# Fitting an antibody to a YdhR family protein

How can one binding surface satisfy both charged side chains and greasy ones? The site on this bacterial YdhR family protein mixes helical glutamines and acids with small and hydrophobic residues and a proline-bearing loop. An antibody Fv must offer partners to the polar groups it covers while fitting closely against the rest.

Target sequence: MAQKLVQINFHYAIPKQQLQAGTDEALALIQQAPGLIWKIWIYNDQDKIAGGIYLFENEDTARAYANGPVVASLKNSPVFSDFNVRLFDIMREQSQATHAYLGGSFPH

Starting design: VH: EVKLQESGGGLVQPGGSMKLSCVASGFTFSSHYMSWVRQSPEKGLEWVAEIGTKLQSYATHYAESVKGKFIISRDDSKSRLYLQMNSLRAEDTGIYYCVLLSFFEYNMDYWGQGTSVTVSS VL: DIQLTQSPAFMAASPGEKVTITCSVSSSDISIYVHWYQQKSETSPKPWIYGTSRLASGVPVRFSGSGSGTSYSLTISSMEAEDAATYYCQQLDELPYTFGGGTKLEIK

A model of the two together, with the target as the first chain:
Amino acid sequence: MAQKLVQINFHYAIPKQQLQAGTDEALALIQQAPGLIWKIWIYNDQDKIAGGIYLFENEDTARAYANGPVVASLKNSPVFSDFNVRLFDIMREQSQATHAYLGGSFPH
Amino acid sequence: EVKLQESGGGLVQPGGSMKLSCVASGFTFSSHYMSWVRQSPEKGLEWVAEIGTKLQSYATHYAESVKGKFIISRDDSKSRLYLQMNSLRAEDTGIYYCVLLSFFEYNMDYWGQGTSVTVSS
Amino acid sequence: DIQLTQSPAFMAASPGEKVTITCSVSSSDISIYVHWYQQKSETSPKPWIYGTSRLASGVPVRFSGSGSGTSYSLTISSMEAEDAATYYCQQLDELPYTFGGGTKLEIK
Repeated sequence: MAQKLVQINFHYAIPKQQLQAGTDEALALIQQAPGLIWKIWIYNDQDKIAGGIYLFENEDTARAYANGPVVASLKNSPVFSDFNVRLFDIMREQSQATHAYLGGSFPH
Repeated sequence: EVKLQESGGGLVQPGGSMKLSCVASGFTFSSHYMSWVRQSPEKGLEWVAEIGTKLQSYATHYAESVKGKFIISRDDSKSRLYLQMNSLRAEDTGIYYCVLLSFFEYNMDYWGQGTSVTVSS
Repeated sequence: DIQLTQSPAFMAASPGEKVTITCSVSSSDISIYVHWYQQKSETSPKPWIYGTSRLASGVPVRFSGSGSGTSYSLTISSMEAEDAATYYCQQLDELPYTFGGGTKLEIK
């Protein structure tokens, strides 16, 4: 099954310190997301845009997250708005050639 | 259900010290910034101090009126928040509330019942 | 620092009257979020209105919040005896977090 990337962006109408507090709250929940390989947490405090780039094991886990309770909680917050949630296929050869870590299953 | 319970208040003489405690339950304490807010008849509600999570190296912030006198701390293994208050003065008299601010999981803040601190000569 | 000024400091209203409590914000560069608390005698403040206009759980629909820029308000469309309380506004947009001075609302 092909890996899938989720990109989420949203506007935050709070100071960066409170955004940080919110991401600390979310960390344990996102660490438990089924099929998540890694997340890059991103923000631009000048434009007040935050979000993440998520690598999932497959499309099913990516869609479940995008439509799941963590994203729903973000959308219900009074201080976040202008959500953009997109799923992407990965150009694997180019990504690996430019040293992207795409993870995968590890022996146990 | 989120529960916050303060303790450790009472009567103290000016110049004295006192340590407040707050026991938390019903949420993942270690994932949340925690605060103290106080209330007095003269000044109303006043934010006192804030402490971040381990991820933020337990960063602290204080109101100017208490900087250098009060020390906020936490013990995540016991789900407890603390406020060490030193060099107390009459203007520090009030009810002290343990406050949880949650923007992500709960989208609201929660307040304890408060503990009364009286500084009188 | 962002300073919040509530008015009036005291008021009384008869059952059925419309009540408006205002919160003026010292900063005018951008809109902030203003939060409202209800406090009754010998109890802790209760969250009442979040993010300027979102009612907290269990708050009667006769309450509303609005505002932008430097002027925010809490409105009760029809006063009831149980609404007698002190109301506080708060900002969480920047440290130090600040509260308004309170409005004590009594029933006539």

All structures here are computed, and so is every verdict on whether a mutation helps, harms or leaves binding alone. Numbering runs sequentially along each chain. Antibody residues carry VH or VL, and unlabelled residues belong to the target. Each step modifies the working design, the best so far, and is compared with it.

## CDR-H3, CDR-H2 and their VL neighbours

Step 1. What does VH F103M do in CDR-H3?

Result: It is predicted to weaken binding. VH Phe103 rests against Gln18 while its backbone hydrogen-bonds to Glu25. The methionine variant has no reliable pose, so any loss from trading a flat ring for a flexible chain remains an inference.

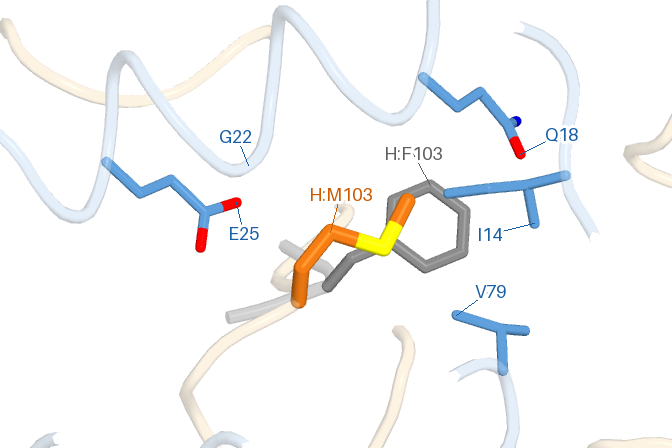
VH F103M beside Gln18, Gly22 and Glu25, with the old side chain gray, the new one orange and target residues blue. Dashes in these pictures mark polar contacts in a single prediction; the text follows the consensus of the predictions, so the two can differ.

Step 2. How does VH L55A fare in CDR-H2?

Result: The modelled interaction gets weaker. VH Leu55 lies against Asp24 and Leu27, and alanine is probably too short to cover them. The variant cannot be placed with confidence.

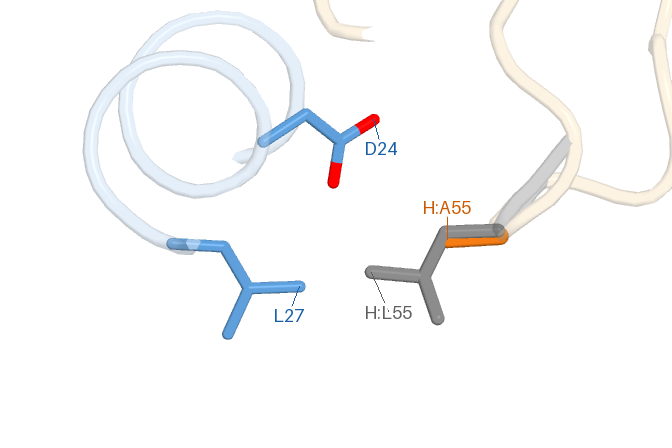
VH L55A overlaid on the earlier pose, near Asp24 and Leu27.

Step 3. What follows from VH F103Y?

Result: This variant is less likely to bind, by the model. Tyrosine preserves the ring that meets Gln18 and adds a hydroxyl, yet no dependable pose emerges. Keeping an aromatic side chain is apparently not enough.

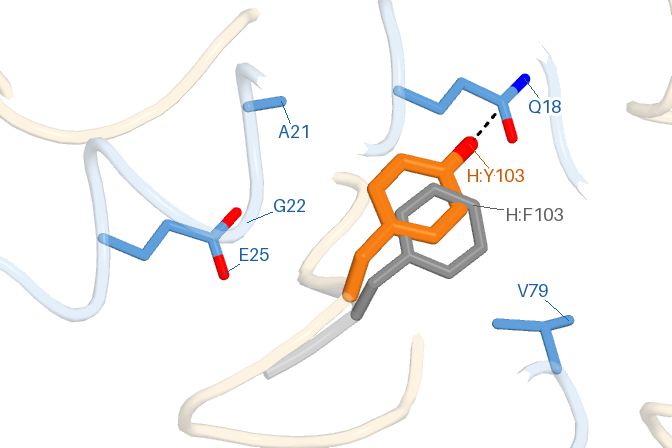
VH F103Y with Gln18, Ala21, Gly22 and Glu25.

Step 4. What happens with VH T53H in CDR-H2?

Result: The predicted effect is negative. VH Thr53 hydrogen-bonds to Asp24. Histidine could do likewise, but its ring may be too bulky here, a guess that the uncertain pose cannot confirm.

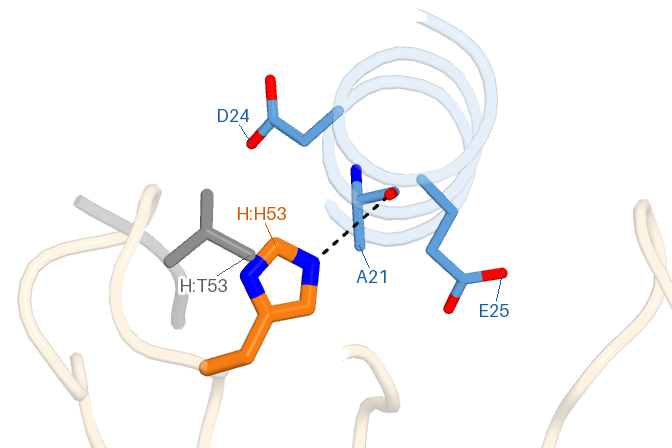
VH T53H near Ala21, Asp24 and Glu25.

Step 5. How does VL R54W affect CDR-L2?

Result: It is predicted to impair binding. VL Arg54 hydrogen-bonds to the backbone of Asn76. Tryptophan replaces that long, flexible donor with a broad, rigid ring, and the variant's position on the target is unresolved.

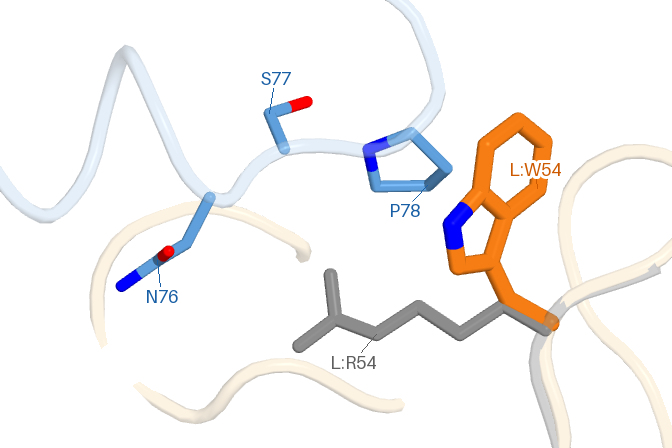
VL R54W superimposed on the earlier pose, beside Asn76, Ser77 and Pro78.

Step 6. What comes of pairing VH S102Y with VL Y97V?

Result: Predicted binding weakens. VH Ser102 hydrogen-bonds to Glu25, and VL Tyr97, in CDR-L3, to Gln18. One mutation moves a hydroxyl much farther out and the other deletes one. With no trustworthy pose or separate tests, neither can be singled out, and the starting design stays in place.

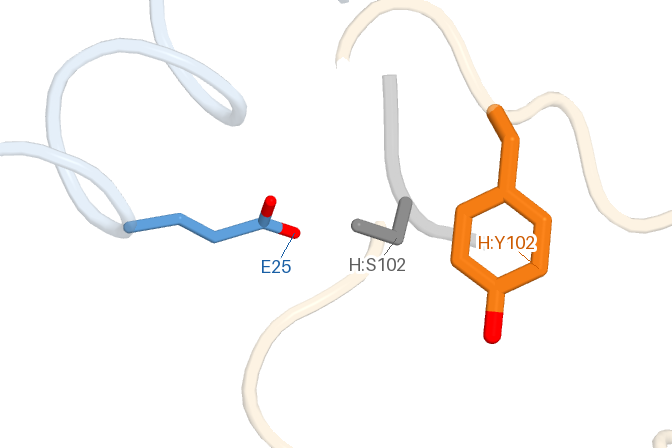
VH S102Y next to Glu25.

Step 7. What do VH H32Y and VH F103R do together?

Result: The pair is predicted to strengthen binding greatly and becomes the working design. In CDR-H1, VH Tyr32 leans on Glu25 as the histidine did. VH Arg103 keeps the backbone bond to Glu25, packs against Ala21 and hydrogen-bonds to Gln18, which phenylalanine's side chain could not do.

Nearby, VH Tyr33 gains packing and a hydrogen bond with Asp24, plus a bond from its backbone to Glu25. VH Thr53 loses its Asp24 bond, and VH Phe104 stops packing on Glu25. A richer polar network plausibly explains the gain, but the credit belongs to both mutations jointly.

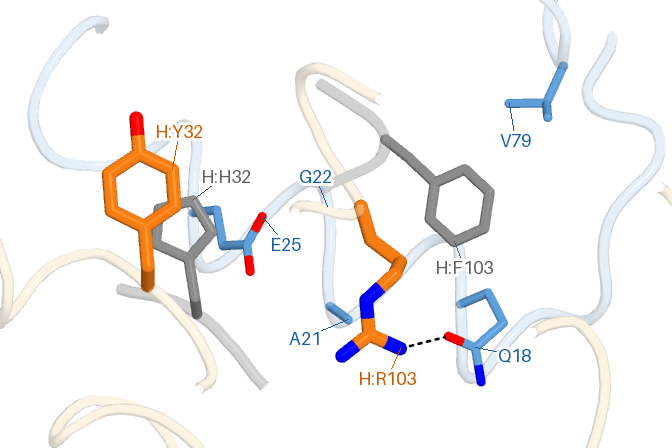
VH F103R and VH H32Y with Gln18, Ala21, Gly22 and Glu25.

## The surface around Ser73 and Pro78

Step 8. What is the effect of VH Y106F in CDR-H3?

Result: The model makes this variant less likely to bind. VH Tyr106 packs against Pro78 and Val79, whereas phenylalanine holds no consistent contact. VL Tyr33 also loses its packing and hydrogen bond with Pro78, although VH Phe104 reaches Val70. The hydroxyl may help position the rings around this target loop.

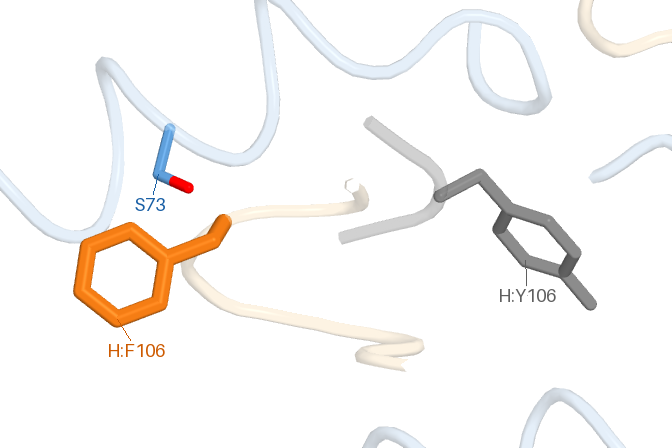
VH Y106F near Ser73, with the previous binder overlaid on the new pose.

Step 9. Where does VH E105T lead?

Result: The modelled interaction becomes much weaker. VH Glu105 only grazes Ser73, while threonine packs against it and bonds through its backbone to Ser77. Despite this and some added packing on Glu25 and Val70, VH Arg103 loses its Gln18 bond and VL Tyr33 loses its hold on Pro78. The glutamate may support the arrangement of CDR-H3 more than its slight contact suggests.

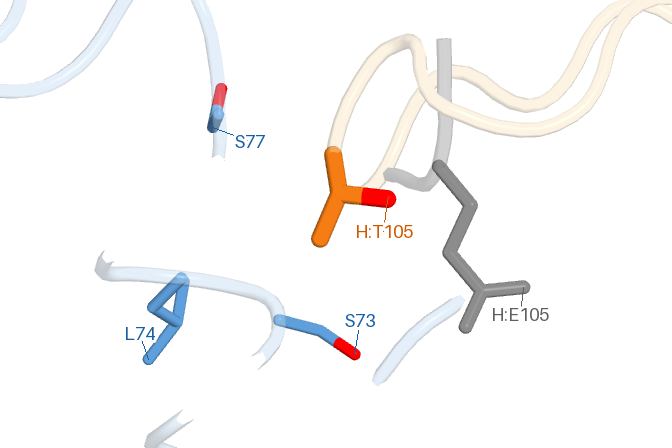
VH E105T beside Ser73, Leu74 and Ser77.

Step 10. How does VL R54W behave in the present working design?

Result: Its predicted effect is again negative. VL Arg54 now touches Pro78 as well as bonding to the Asn76 backbone. Tryptophan gives up the bond and spreads across Asn76, Ser77 and Pro78, while VH Phe104 picks up Ser73. Wider coverage need not mean a better fit.

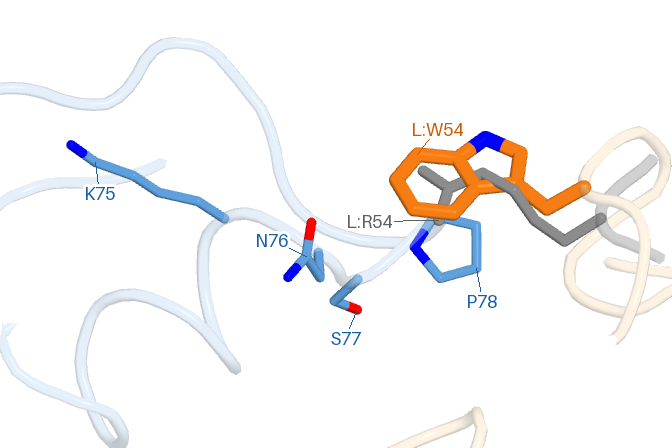
VL R54W with Lys75, Asn76, Ser77 and Pro78.

Step 11. What do VH F104V and VL L92F do in combination?

Result: They are predicted to impair binding severely. VH Phe104 sits among Gly22, Ala26, Leu29 and Leu74. Valine meets Gly22, Glu25 and Ala26 but misses both leucines, and its backbone bond switches from Glu25 to Ser73.

In CDR-L3, VL Phe92 makes a backbone bond to Gln18, which the leucine hardly touched. VH Arg103 even gains a salt bridge with Glu25. An underfilled hydrophobic patch is a reasonable explanation, though the pairing prevents firm attribution.

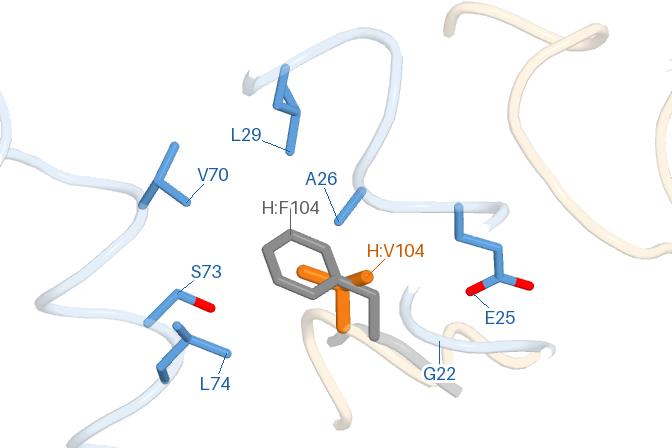
VH F104V among Gly22, Ala26, Leu29 and Leu74.

Step 12. What does VL Y33F change in CDR-L1?

Result: It is predicted to improve binding and is carried forward. Phenylalanine keeps the tyrosine's packing on Ala13, Ile14, Pro78 and Val79 but cannot hydrogen-bond to the Pro78 backbone. VH Tyr33 also gains contact with Glu25. In such nonpolar surroundings, taking a hydroxyl out of water may cost more than its bond repays.

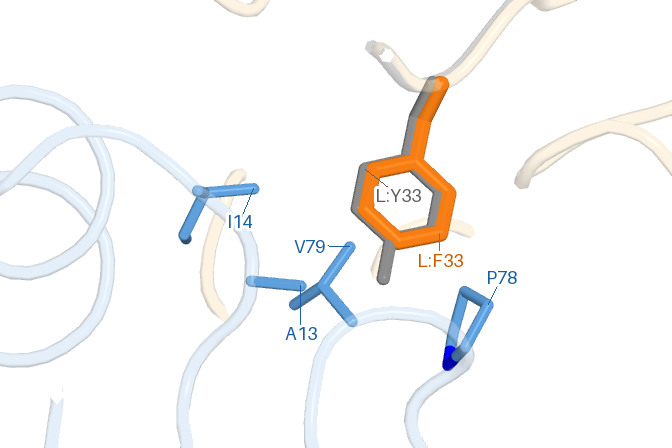
VL Y33F against Ala13, Ile14, Pro78 and Val79.

Step 13. What happens on introducing VH E105K?

Result: The variant is far less likely to bind, by the model, and has no convincing pose. In the working design, VH Glu105 now packs against Ser73 and hydrogen-bonds to it. Since both threonine and lysine fare badly, this position probably needs the carboxylate, for that bond or for holding the loop in shape.

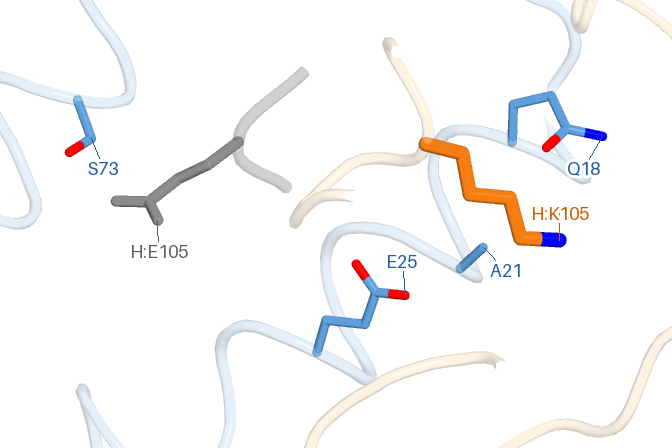
VH E105K laid over the earlier pose, with Gln18, Ala21, Glu25 and Ser73.

## The Asp24 edge and the loops beside it

Step 14. How does VH T53V play out?

Result: The modelled interaction gets stronger, and valine joins the working design. VH Thr53, without its Asp24 bond since step 7, only brushes that residue. Valine packs against it, although VH Leu55 loses its packing on Leu27. Replacing an idle hydroxyl with a methyl probably helps while preserving a compact shape that histidine lacks.

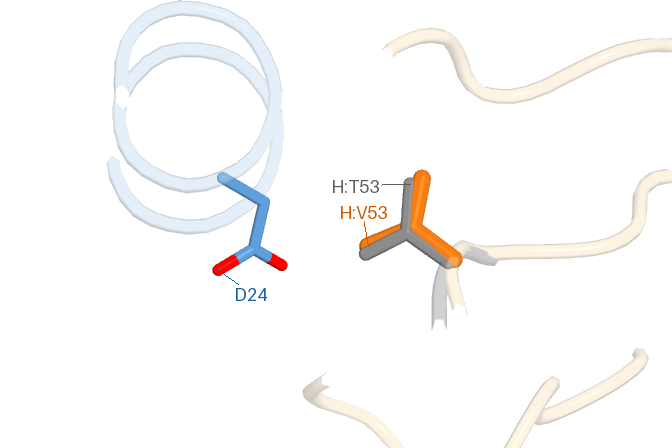
VH T53V next to Asp24.

Step 15. What does VH F104S do on its own?

Result: The predicted effect is strongly negative, and no reliable pose is found. Small, polar serine replaces the ring that spans Gly22, Ala26, Leu29 and Leu74. This supports the inference from step 11 that the patch needs a large hydrophobic side chain.

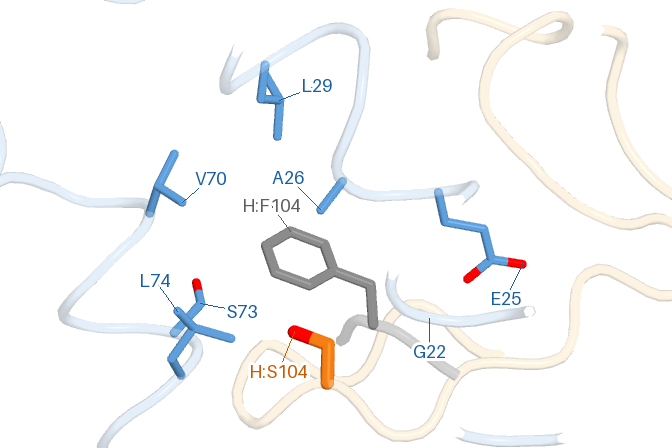
VH F104S overlaid on the earlier pose, among Gly22, Ala26, Leu29 and Leu74.

Step 16. How does VL R54H compare?

Result: Predicted binding is essentially unchanged, so arginine stays. Histidine retains the Pro78 packing without the bond to the Asn76 backbone. That bond therefore looks dispensable, and tryptophan's trouble more likely comes from its bulk or lower polarity.

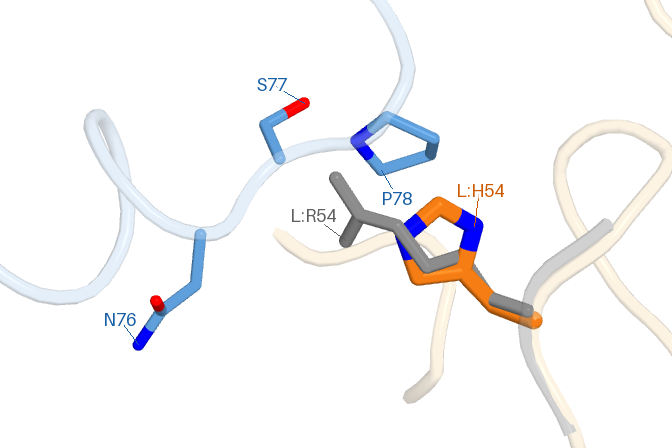
VL R54H beside Asn76, Ser77 and Pro78.

Step 17. What follows from VH L55M?

Result: The predicted effect is neutral, and leucine is retained. Both side chains only skim Asp24 and Leu27. Alanine's cost in the starting design, where the contact was closer, suggests that some hydrophobic bulk is useful here, whatever its exact shape.

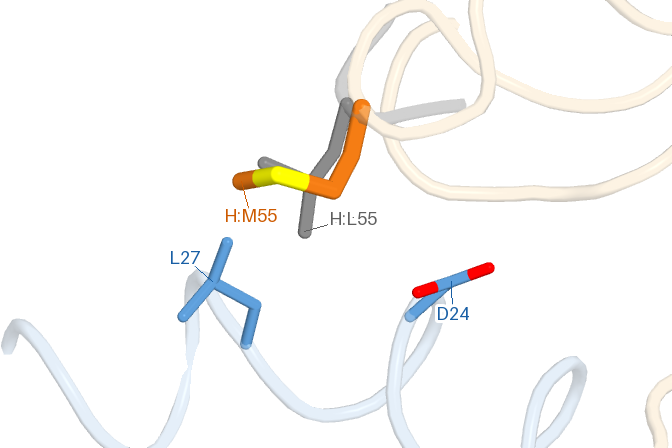
VH L55M near Asp24 and Leu27.

Step 18. What do VH V53T and VH Q56R do together in CDR-H2?

Result: The modelled interaction stays about as strong, and neither is adopted. Threonine largely gives up valine's packing on Asp24. VH Gln56 packs on Asp24 and hydrogen-bonds to it, whereas arginine forms a salt bridge there and also reaches Gln20. VH Leu55 regains Leu27. These gains may offset the loss of valine, but arginine is not tested alone.

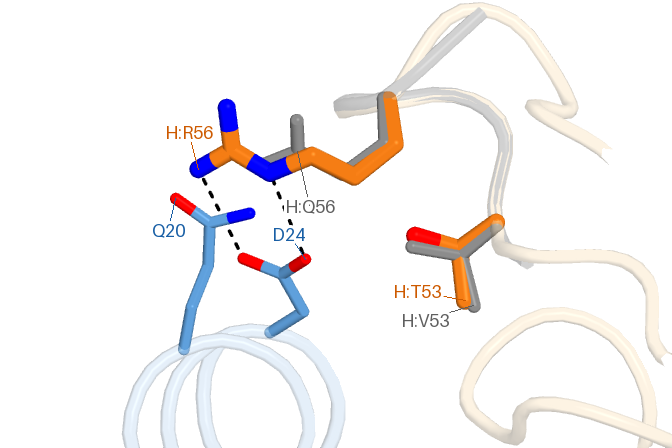
VH Q56R and VH V53T with Gln20 and Asp24.

## The whole interface

The best design overall comes from step 14 and carries VH H32Y, VH T53V, VH F103R and VL Y33F. Its interface is modelled with confidence, and it is far more likely to bind than the starting design, by the model.

Final design: VH: EVKLQESGGGLVQPGGSMKLSCVASGFTFSSYYMSWVRQSPEKGLEWVAEIGVKLQSYATHYAESVKGKFIISRDDSKSRLYLQMNSLRAEDTGIYYCVLLSRFEYNMDYWGQGTSVTVSS VL: DIQLTQSPAFMAASPGEKVTITCSVSSSDISIFVHWYQQKSETSPKPWIYGTSRLASGVPVRFSGSGSGTSYSLTISSMEAEDAATYYCQQLDELPYTFGGGTKLEIK

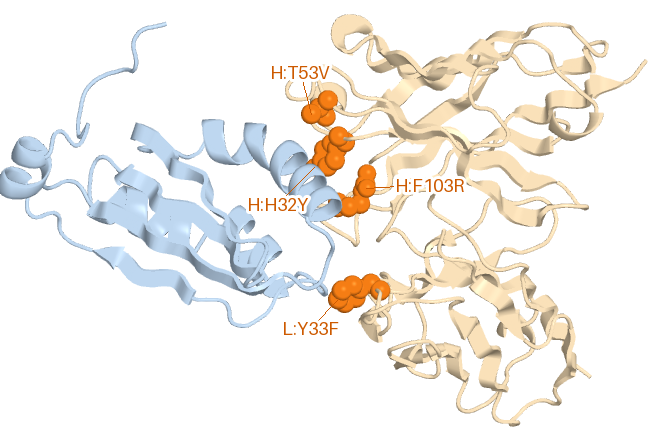
The final complex, with the target pale blue, the binder pale orange and side chains that differ from the start shown as orange spheres.

## What this target wants from a binder

Along the helix bearing Gln18, Asp24 and Glu25, the predictions favor hydrogen-bond partners. VH Arg103 and VL Tyr97 meet Gln18, VH Tyr33 and VH Gln56 meet Asp24, and VH Ser102 and the CDR-H3 backbone meet Glu25. VH Arg103 is supported only together with VH Tyr32. Beside Asp24, compact valine is preferred at VH 53, with leucine or methionine at VH 55.

On the nonpolar patches they favor aromatic rings: VH Phe104 against Gly22, Ala26, Leu29 and Leu74, and VL Phe33 against Ala13, Ile14, Pro78 and Val79. They also favor keeping VH Glu105 by Ser73 and VH Tyr106, hydroxyl included, by Pro78. VL 54 accepts arginine or histidine.

The predictions argue most strongly against shrinking VH Phe104 or replacing VH Glu105. They also discourage tryptophan at VL 54, histidine at VH 53, alanine at VH 55, and methionine or tyrosine at VH 103. Extra contacts alone are a poor guide, since several variants gain them while their predicted binding falls.